User: The target is a DUF985 domain-containing protein from Clostridium.
Target sequence: MCKNKIDAKYFIDKLNLKPHIEGGYFNECLSSEDNYNDNQQLWTSIYFLLEQGDVSRLHILEEDELWYYHAGNSLNIYMISPEGKLTVSKLGLNIDNGETPQVLVPKGYIFGSIMEEEGFCLVGNMVAPGFIYDHFKIVNQKELLSRYPEHKETILKLTKSE
Starting binder: QTALEKMYDVVQEDPKLRKMASDMLDAFNEEGDYEKAKEIMYDIMKEAYKNDPKAYAATLKEFEGLSEEEKIEAMKEMMTKNGGFH

Model: All structures and binding outcomes here are computed, and none has been checked by experiment.

User: Round 1 is E30→D/K76→R/F85→M. On the binder, E30 touches target N140, K76 rests on target Y133 and salt-bridges D134, and F85 nestles among target H20, F131, Y133 and F136. Judge the variant: does predicted binding drop?

Model: Yes, it drops sharply, and no reliable bound arrangement emerges. Losing the F85 ring from an aromatic cluster is a plausible cause, but the three mutations can't be separated. The starting design remains the reference.

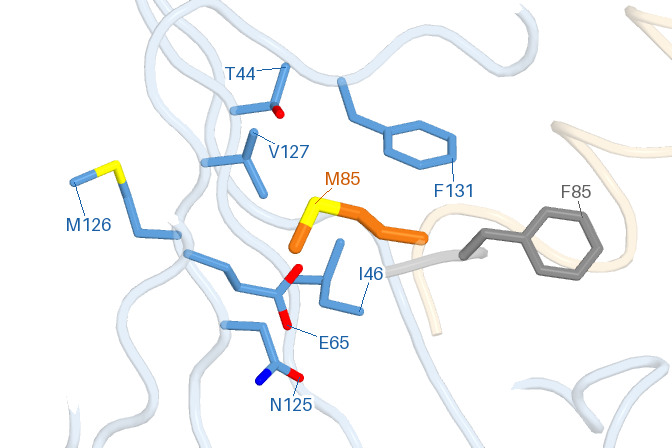
F85→M near target I46, E65, N125 and F131, with the old side chain gray, the new one orange and target residues blue. Here and below, any dashes link polar atoms that lie close in one sampled model; the text follows the consensus of the predictions, so the two can differ.

User: Round 2 is E30→L alone, at the helix 2 position touching target N140. Could it weaken the interaction?

Model: Unlikely; it is predicted to strengthen it. L30 keeps the N140 contact and adds target I138, whose nonpolar side chain probably suits leucine better than a charged glutamate. This becomes the reference.

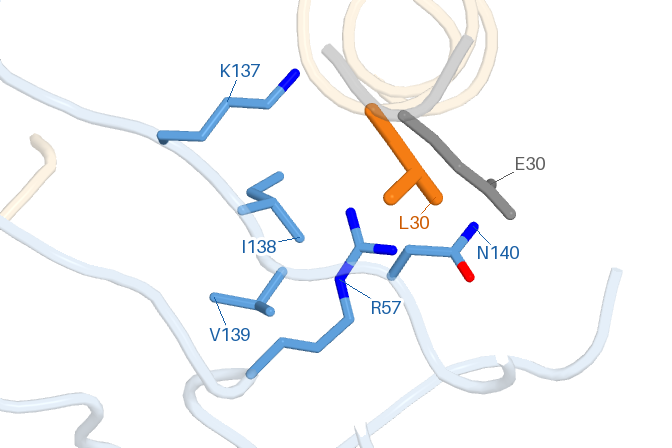
E30→L beside target K137, I138, V139 and N140.

User: Round 3 is L25→N/L30→V/G83→S. L25 lies against target I21, E22, Y133 and I138, L30 against I138 and N140, and the G83 backbone hydrogen-bonds to target H20. Quick sanity check: gain, loss, or wash?

Model: A large predicted loss. V30 keeps the same partners, but N25 trades its packing for a hydrogen bond to target Y133, and S83 touches target H20 and I21 without the backbone bond. Stripping nonpolar cover from the target's isoleucines may be costly, though no mutation is isolated. The reference stays.

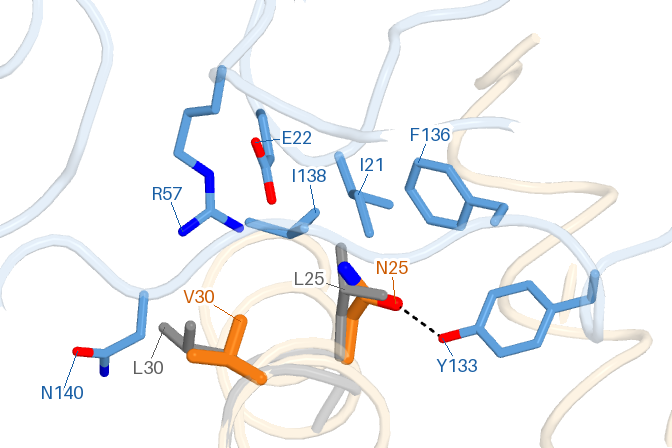
L25→N and L30→V with target I21, E22, Y133, I138 and N140.

User: Round 4 is N29→R. This helix 2 asparagine contacts target Y133, F136 and K137, hydrogen-bonding to Y133, to the backbone of F136 and I138, and through its own backbone to K137. Does binding drop in the model?

Model: Yes, steeply. R29 salt-bridges target D134 and bonds to the Y133 backbone, but the bonds to F136, K137 and I138 vanish, and binder F28 and K76 come off Y133. A short amide can both donate and accept hydrogen bonds at close range, which long arginine apparently can't replace. N29 stays.

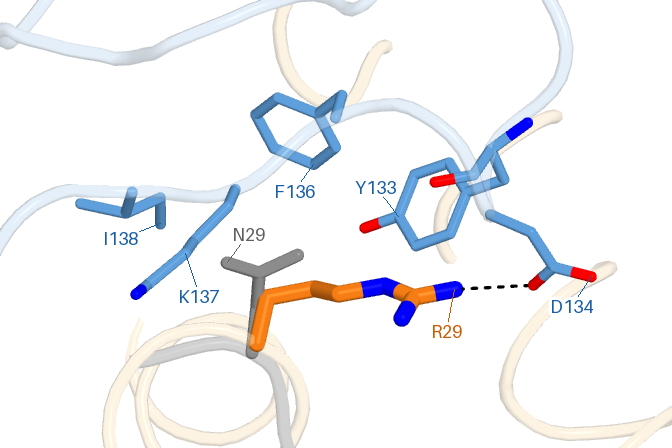
N29→R with target Y133, D134, F136, K137 and I138.

User: Round 5 is A21→E/L30→F/K76→R. Binder A21 grazes target I21, L30 touches target I138 and N140, and K76 meets target Y133 and D134. Could this weaken the interaction?

Model: Yes, it likely weakens it greatly; the model can't place the binder with confidence. A charge beside target I21 or extra bulk at binder position 30 could be responsible. K76→R also appears in round 1, but never alone, so it is only a suspect. Nothing carries forward.

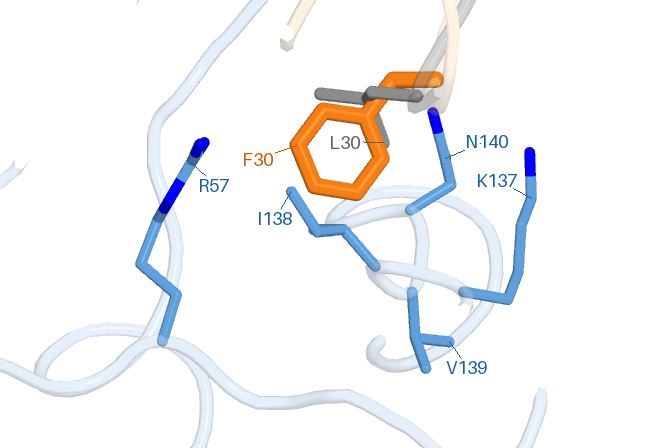
L30→F near target K137, I138 and N140, with the variant laid onto the earlier design's pose.

User: Round 6 is F28→L, in helix 2, where the ring leans on target Y133. Gain, loss, or wash?

Model: A predicted gain, and the new reference. L28 only brushes Y133, while binder A21 and M79 settle against target I21. Binder S22 loses its bond to target K160, and L25 its contact with Y133. The smaller side chain may let the helices seat better, though these mixed changes don't fully explain the gain.

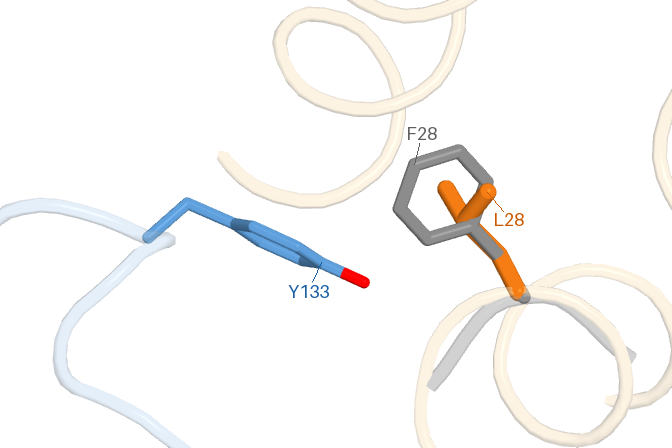
F28→L beside target Y133.

User: Round 7 is Y8→F, in helix 1, where the tyrosine has no lasting target contact. Judge this variant: does binding drop?

Model: No, it holds steady in the prediction. F8 also stays clear of the target, so removing the hydroxyl seems to matter little. The reference is unchanged.

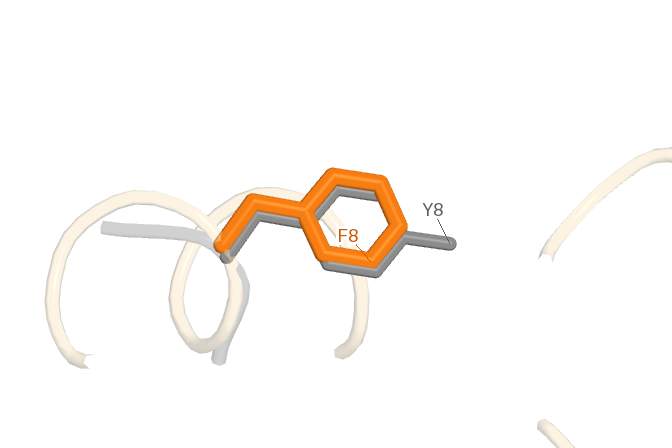
Y8→F, with no target residue close enough to draw.

User: Round 8 is R18→Y. This helix 2 arginine lies along target P19 and I21. Could the swap weaken the interaction?

Model: Yes, a severe weakening is predicted, with no trustworthy placement of the binder. That leaves no contacts to inspect, but a rigid ring may fit poorly where arginine's flexible chain can drape over the surface. R18 stays.

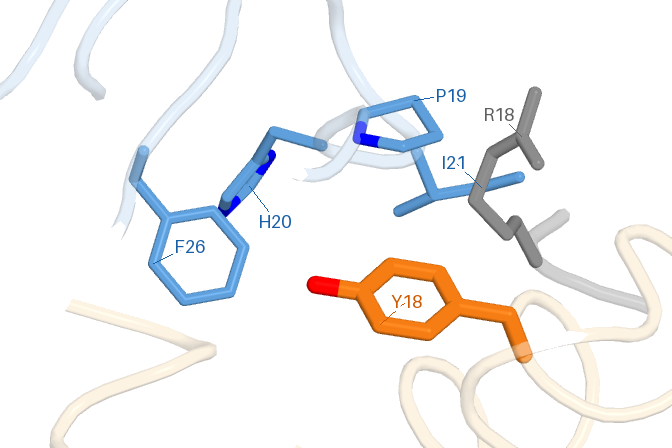
R18→Y near target P19, H20, I21 and F26.

User: Round 9 is M45→I, in helix 3, with no persistent target contact. Quick check: gain, loss, or wash?

Model: A predicted wash. I45 makes no steady contact either. Elsewhere, binder S22 regains its bond to target K160, Q12 loses one to the target P19 backbone, and D26 nears the like-charged target E162, with no clear net effect. The reference stands.

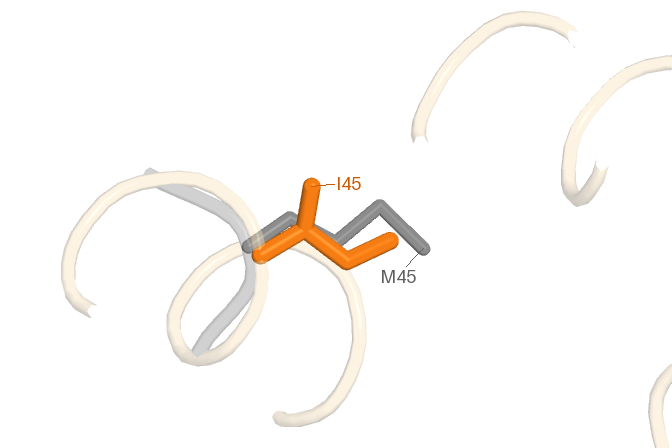
M45→I, with no target residue within drawing range.

User: Round 10 is Y8→F/M45→I/N82→L. The first two sit away from the target, while N82, in helix 5, shares a backbone-to-backbone hydrogen bond with target I21. Does predicted binding drop?

Model: No, it climbs. L82 keeps that bond and adds nonpolar packing against I21, and binder L28 now rests on target Y133. Since the other two mutations are each neutral alone, N82→L is the likeliest source, although a joint effect remains possible. All three enter the reference.

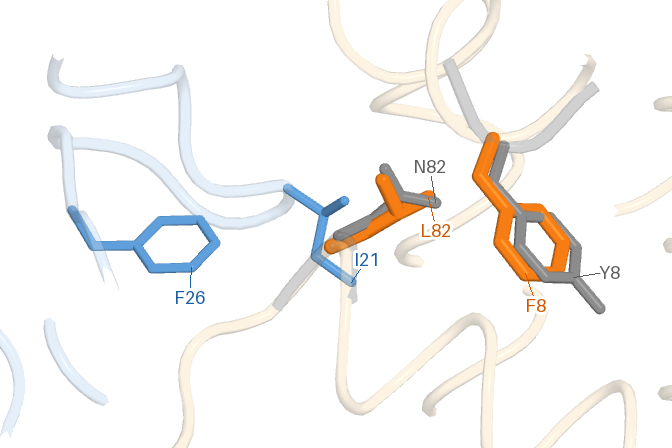
N82→L and Y8→F, with target I21 and F26.

User: Round 11 is E13→N. This helix 1 glutamate just skims target K18 and P19. Could the change weaken the interaction?

Model: Unlikely; it should stay similar in the model. N13 only grazes P19, and binder L30 picks up target V139. The charge at this fringe position seems to contribute little. The reference keeps E13.

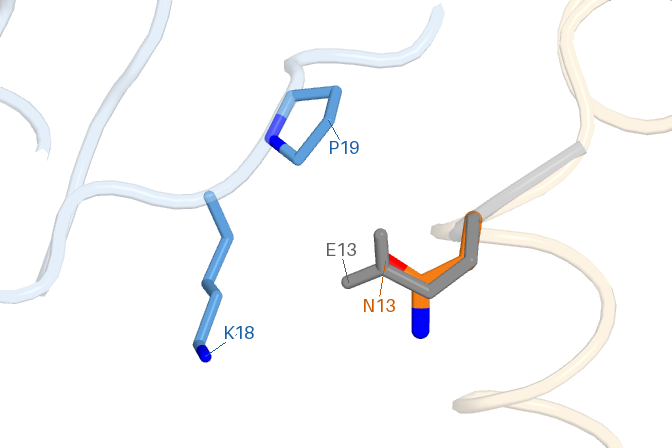
E13→N near target K18 and P19.

User: Round 12 is Q12→H, at a helix 1 position touching target K18. Gain, loss, or wash?

Model: A wash, as computed. H12 keeps K18, reaches target F26 and hydrogen-bonds to the P19 backbone, while binder H86 adds target V127. More contacts need not mean better predicted binding, perhaps because this edge of the site contributes little. Q12 stays.

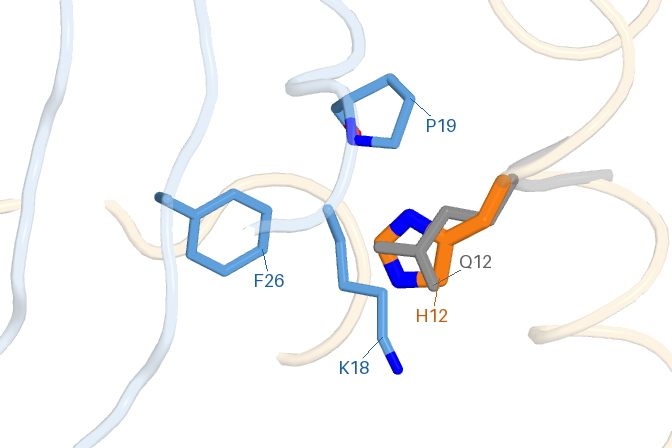
Q12→H with target K18, P19 and F26.

User: Round 13 is R18→F/D26→A/M79→A. R18 covers target P19 and I21, D26 salt-bridges target R57 and K160 while sitting near the like-charged E22, and M79 touches target I21 and Y133. Judge the variant: does binding drop?

Model: Yes, the predicted drop is large. F18 keeps its partners and adds target H20, but A26 forfeits the salt bridges and A79 retains only Y133. Binder A21 also leaves target I21, and S22 and L30 lose hydrogen bonds. Lost charge pairing and thinner packing may both contribute, and the ring at position 18 echoes round 8, but blame can't be assigned. The reference holds.

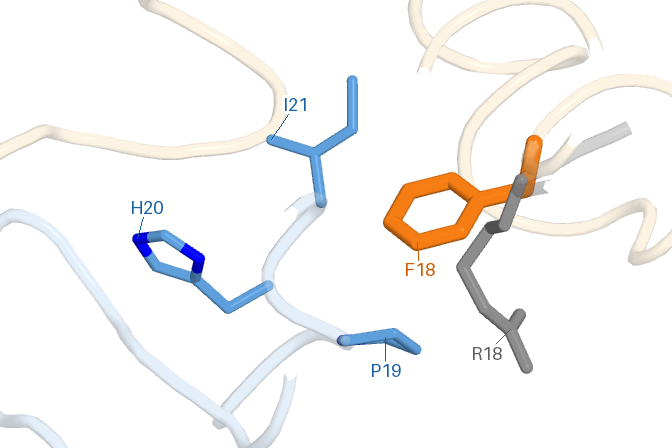
R18→F beside target P19, H20 and I21.

User: Round 14 is N29→L, replacing the asparagine that hydrogen-bonds to target Y133, F136, K137 and I138. Could it weaken the interaction?

Model: Yes, it likely weakens it a great deal. L29 has no stable target contact, binder R18 and L25 lose target I21, and L25 also loses E22. Leucine is close to asparagine in size but its side chain can't hydrogen-bond. Together with round 4, this suggests the position needs both short reach and polarity. N29 is kept.

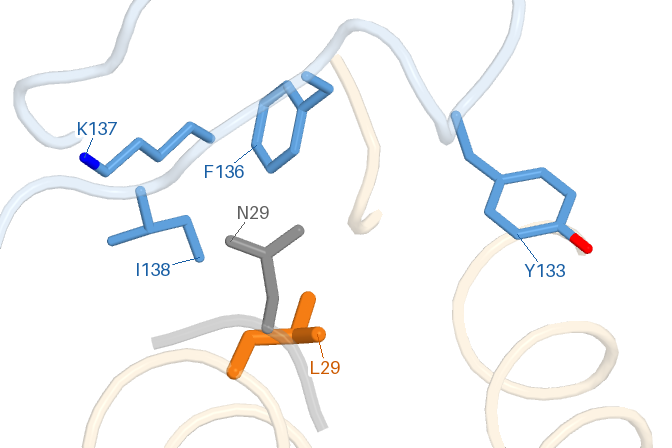
N29→L with target Y133, F136, K137 and I138.

User: Round 15 is L82→I. The leucine presses on target I21 and shares a backbone hydrogen bond with it. Sanity check: gain, loss, or wash?

Model: The prediction is a wash. I82 still lies against I21, though the backbone bond goes, as does binder L25's contact with target E22. Nonpolar contact here may matter more than the exact branching. The reference retains L82.

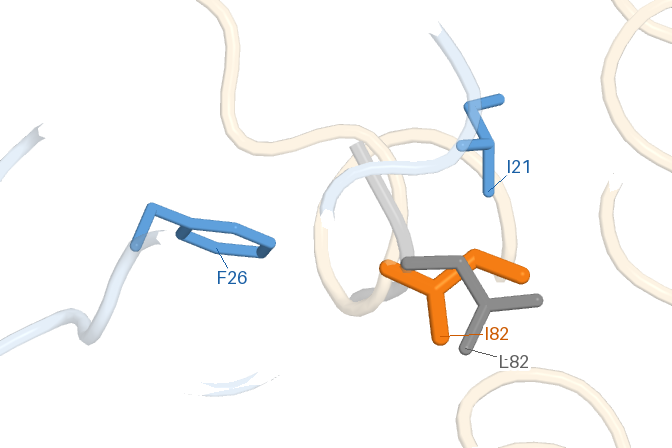
L82→I beside target I21 and F26.

User: Round 16 is H86→R. This C-terminal histidine tucks among target I46, F48, E65, W67 and N125, and its backbone hydrogen-bonds to target H59. Does modelled binding drop?

Model: No, it holds steady. R86 makes only glancing contacts with target H20, I46, S56, H59, E65, F111 and N125. The contacts don't explain why giving up such a snug fit costs so little. H86 remains in the reference.

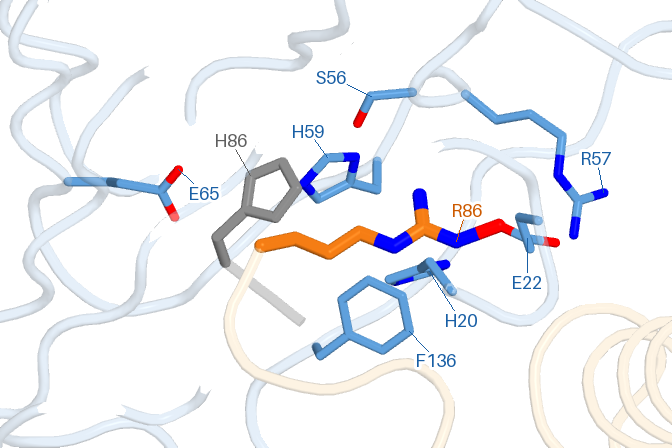
H86→R near target H20, S56, H59 and E65.

User: Round 17 is E13→Q, again at the glutamate skimming target K18 and P19. Could it weaken the interaction?

Model: Unlikely; predicted binding stays similar. Q13 merely brushes P19, and binder E31 comes near the like-charged target E162. As with asparagine, the position seems indifferent to losing its charge. The reference is unchanged.

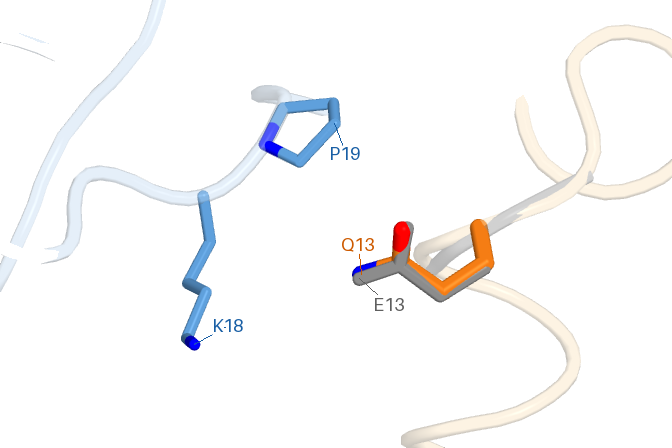
E13→Q near target K18 and P19.

User: Which design is best overall, and what does this target want from a binder?

Model: The best is the round 10 design, carrying Y8→F/F28→L/E30→L/M45→I/N82→L. Its interface is modelled with confidence, and its predicted binding is far better than the starting design's.
Final binder: QTALEKMFDVVQEDPKLRKMASDMLDALNLEGDYEKAKEIMYDIIKEAYKNDPKAYAATLKEFEGLSEEEKIEAMKEMMTKLGGFH

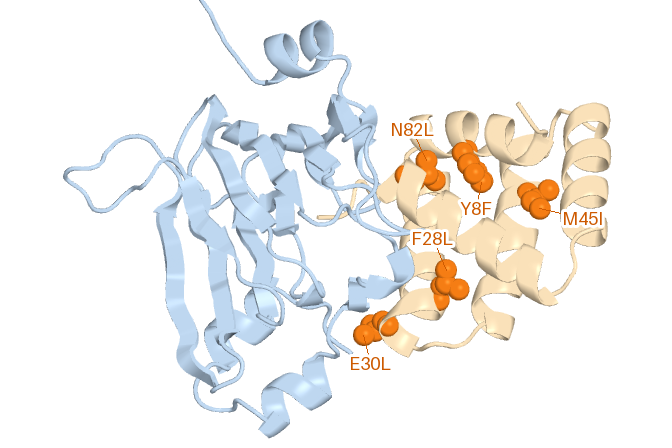
The whole final complex, with the target pale blue, the binder pale orange and side chains that differ from the start as orange spheres.

The predictions favor an interface carried by binder helices 2 and 5. The clearest requirements are asparagine at position 29, bonding to target Y133 and the F136 to I138 stretch, and flexible R18 over target P19 and I21. Around these, they favor medium-sized aliphatic side chains: leucine at 30 against target I138, leucine over phenylalanine at 28 beside target Y133, and leucine or isoleucine at 82 against target I21.

Binder L25, M79 and F85 supply nonpolar packing, D26 and K76 pair with target charges, and G83 bonds to target H20. These look worth keeping, though they change only in combinations. Positions 8, 12, 13, 45 and 86 tolerate the substitutions tried. The predictions argue against arginine or leucine at 29 and tyrosine at 18, and, less certainly, against any aromatic ring at 18 or polar side chains where the binder covers target I21.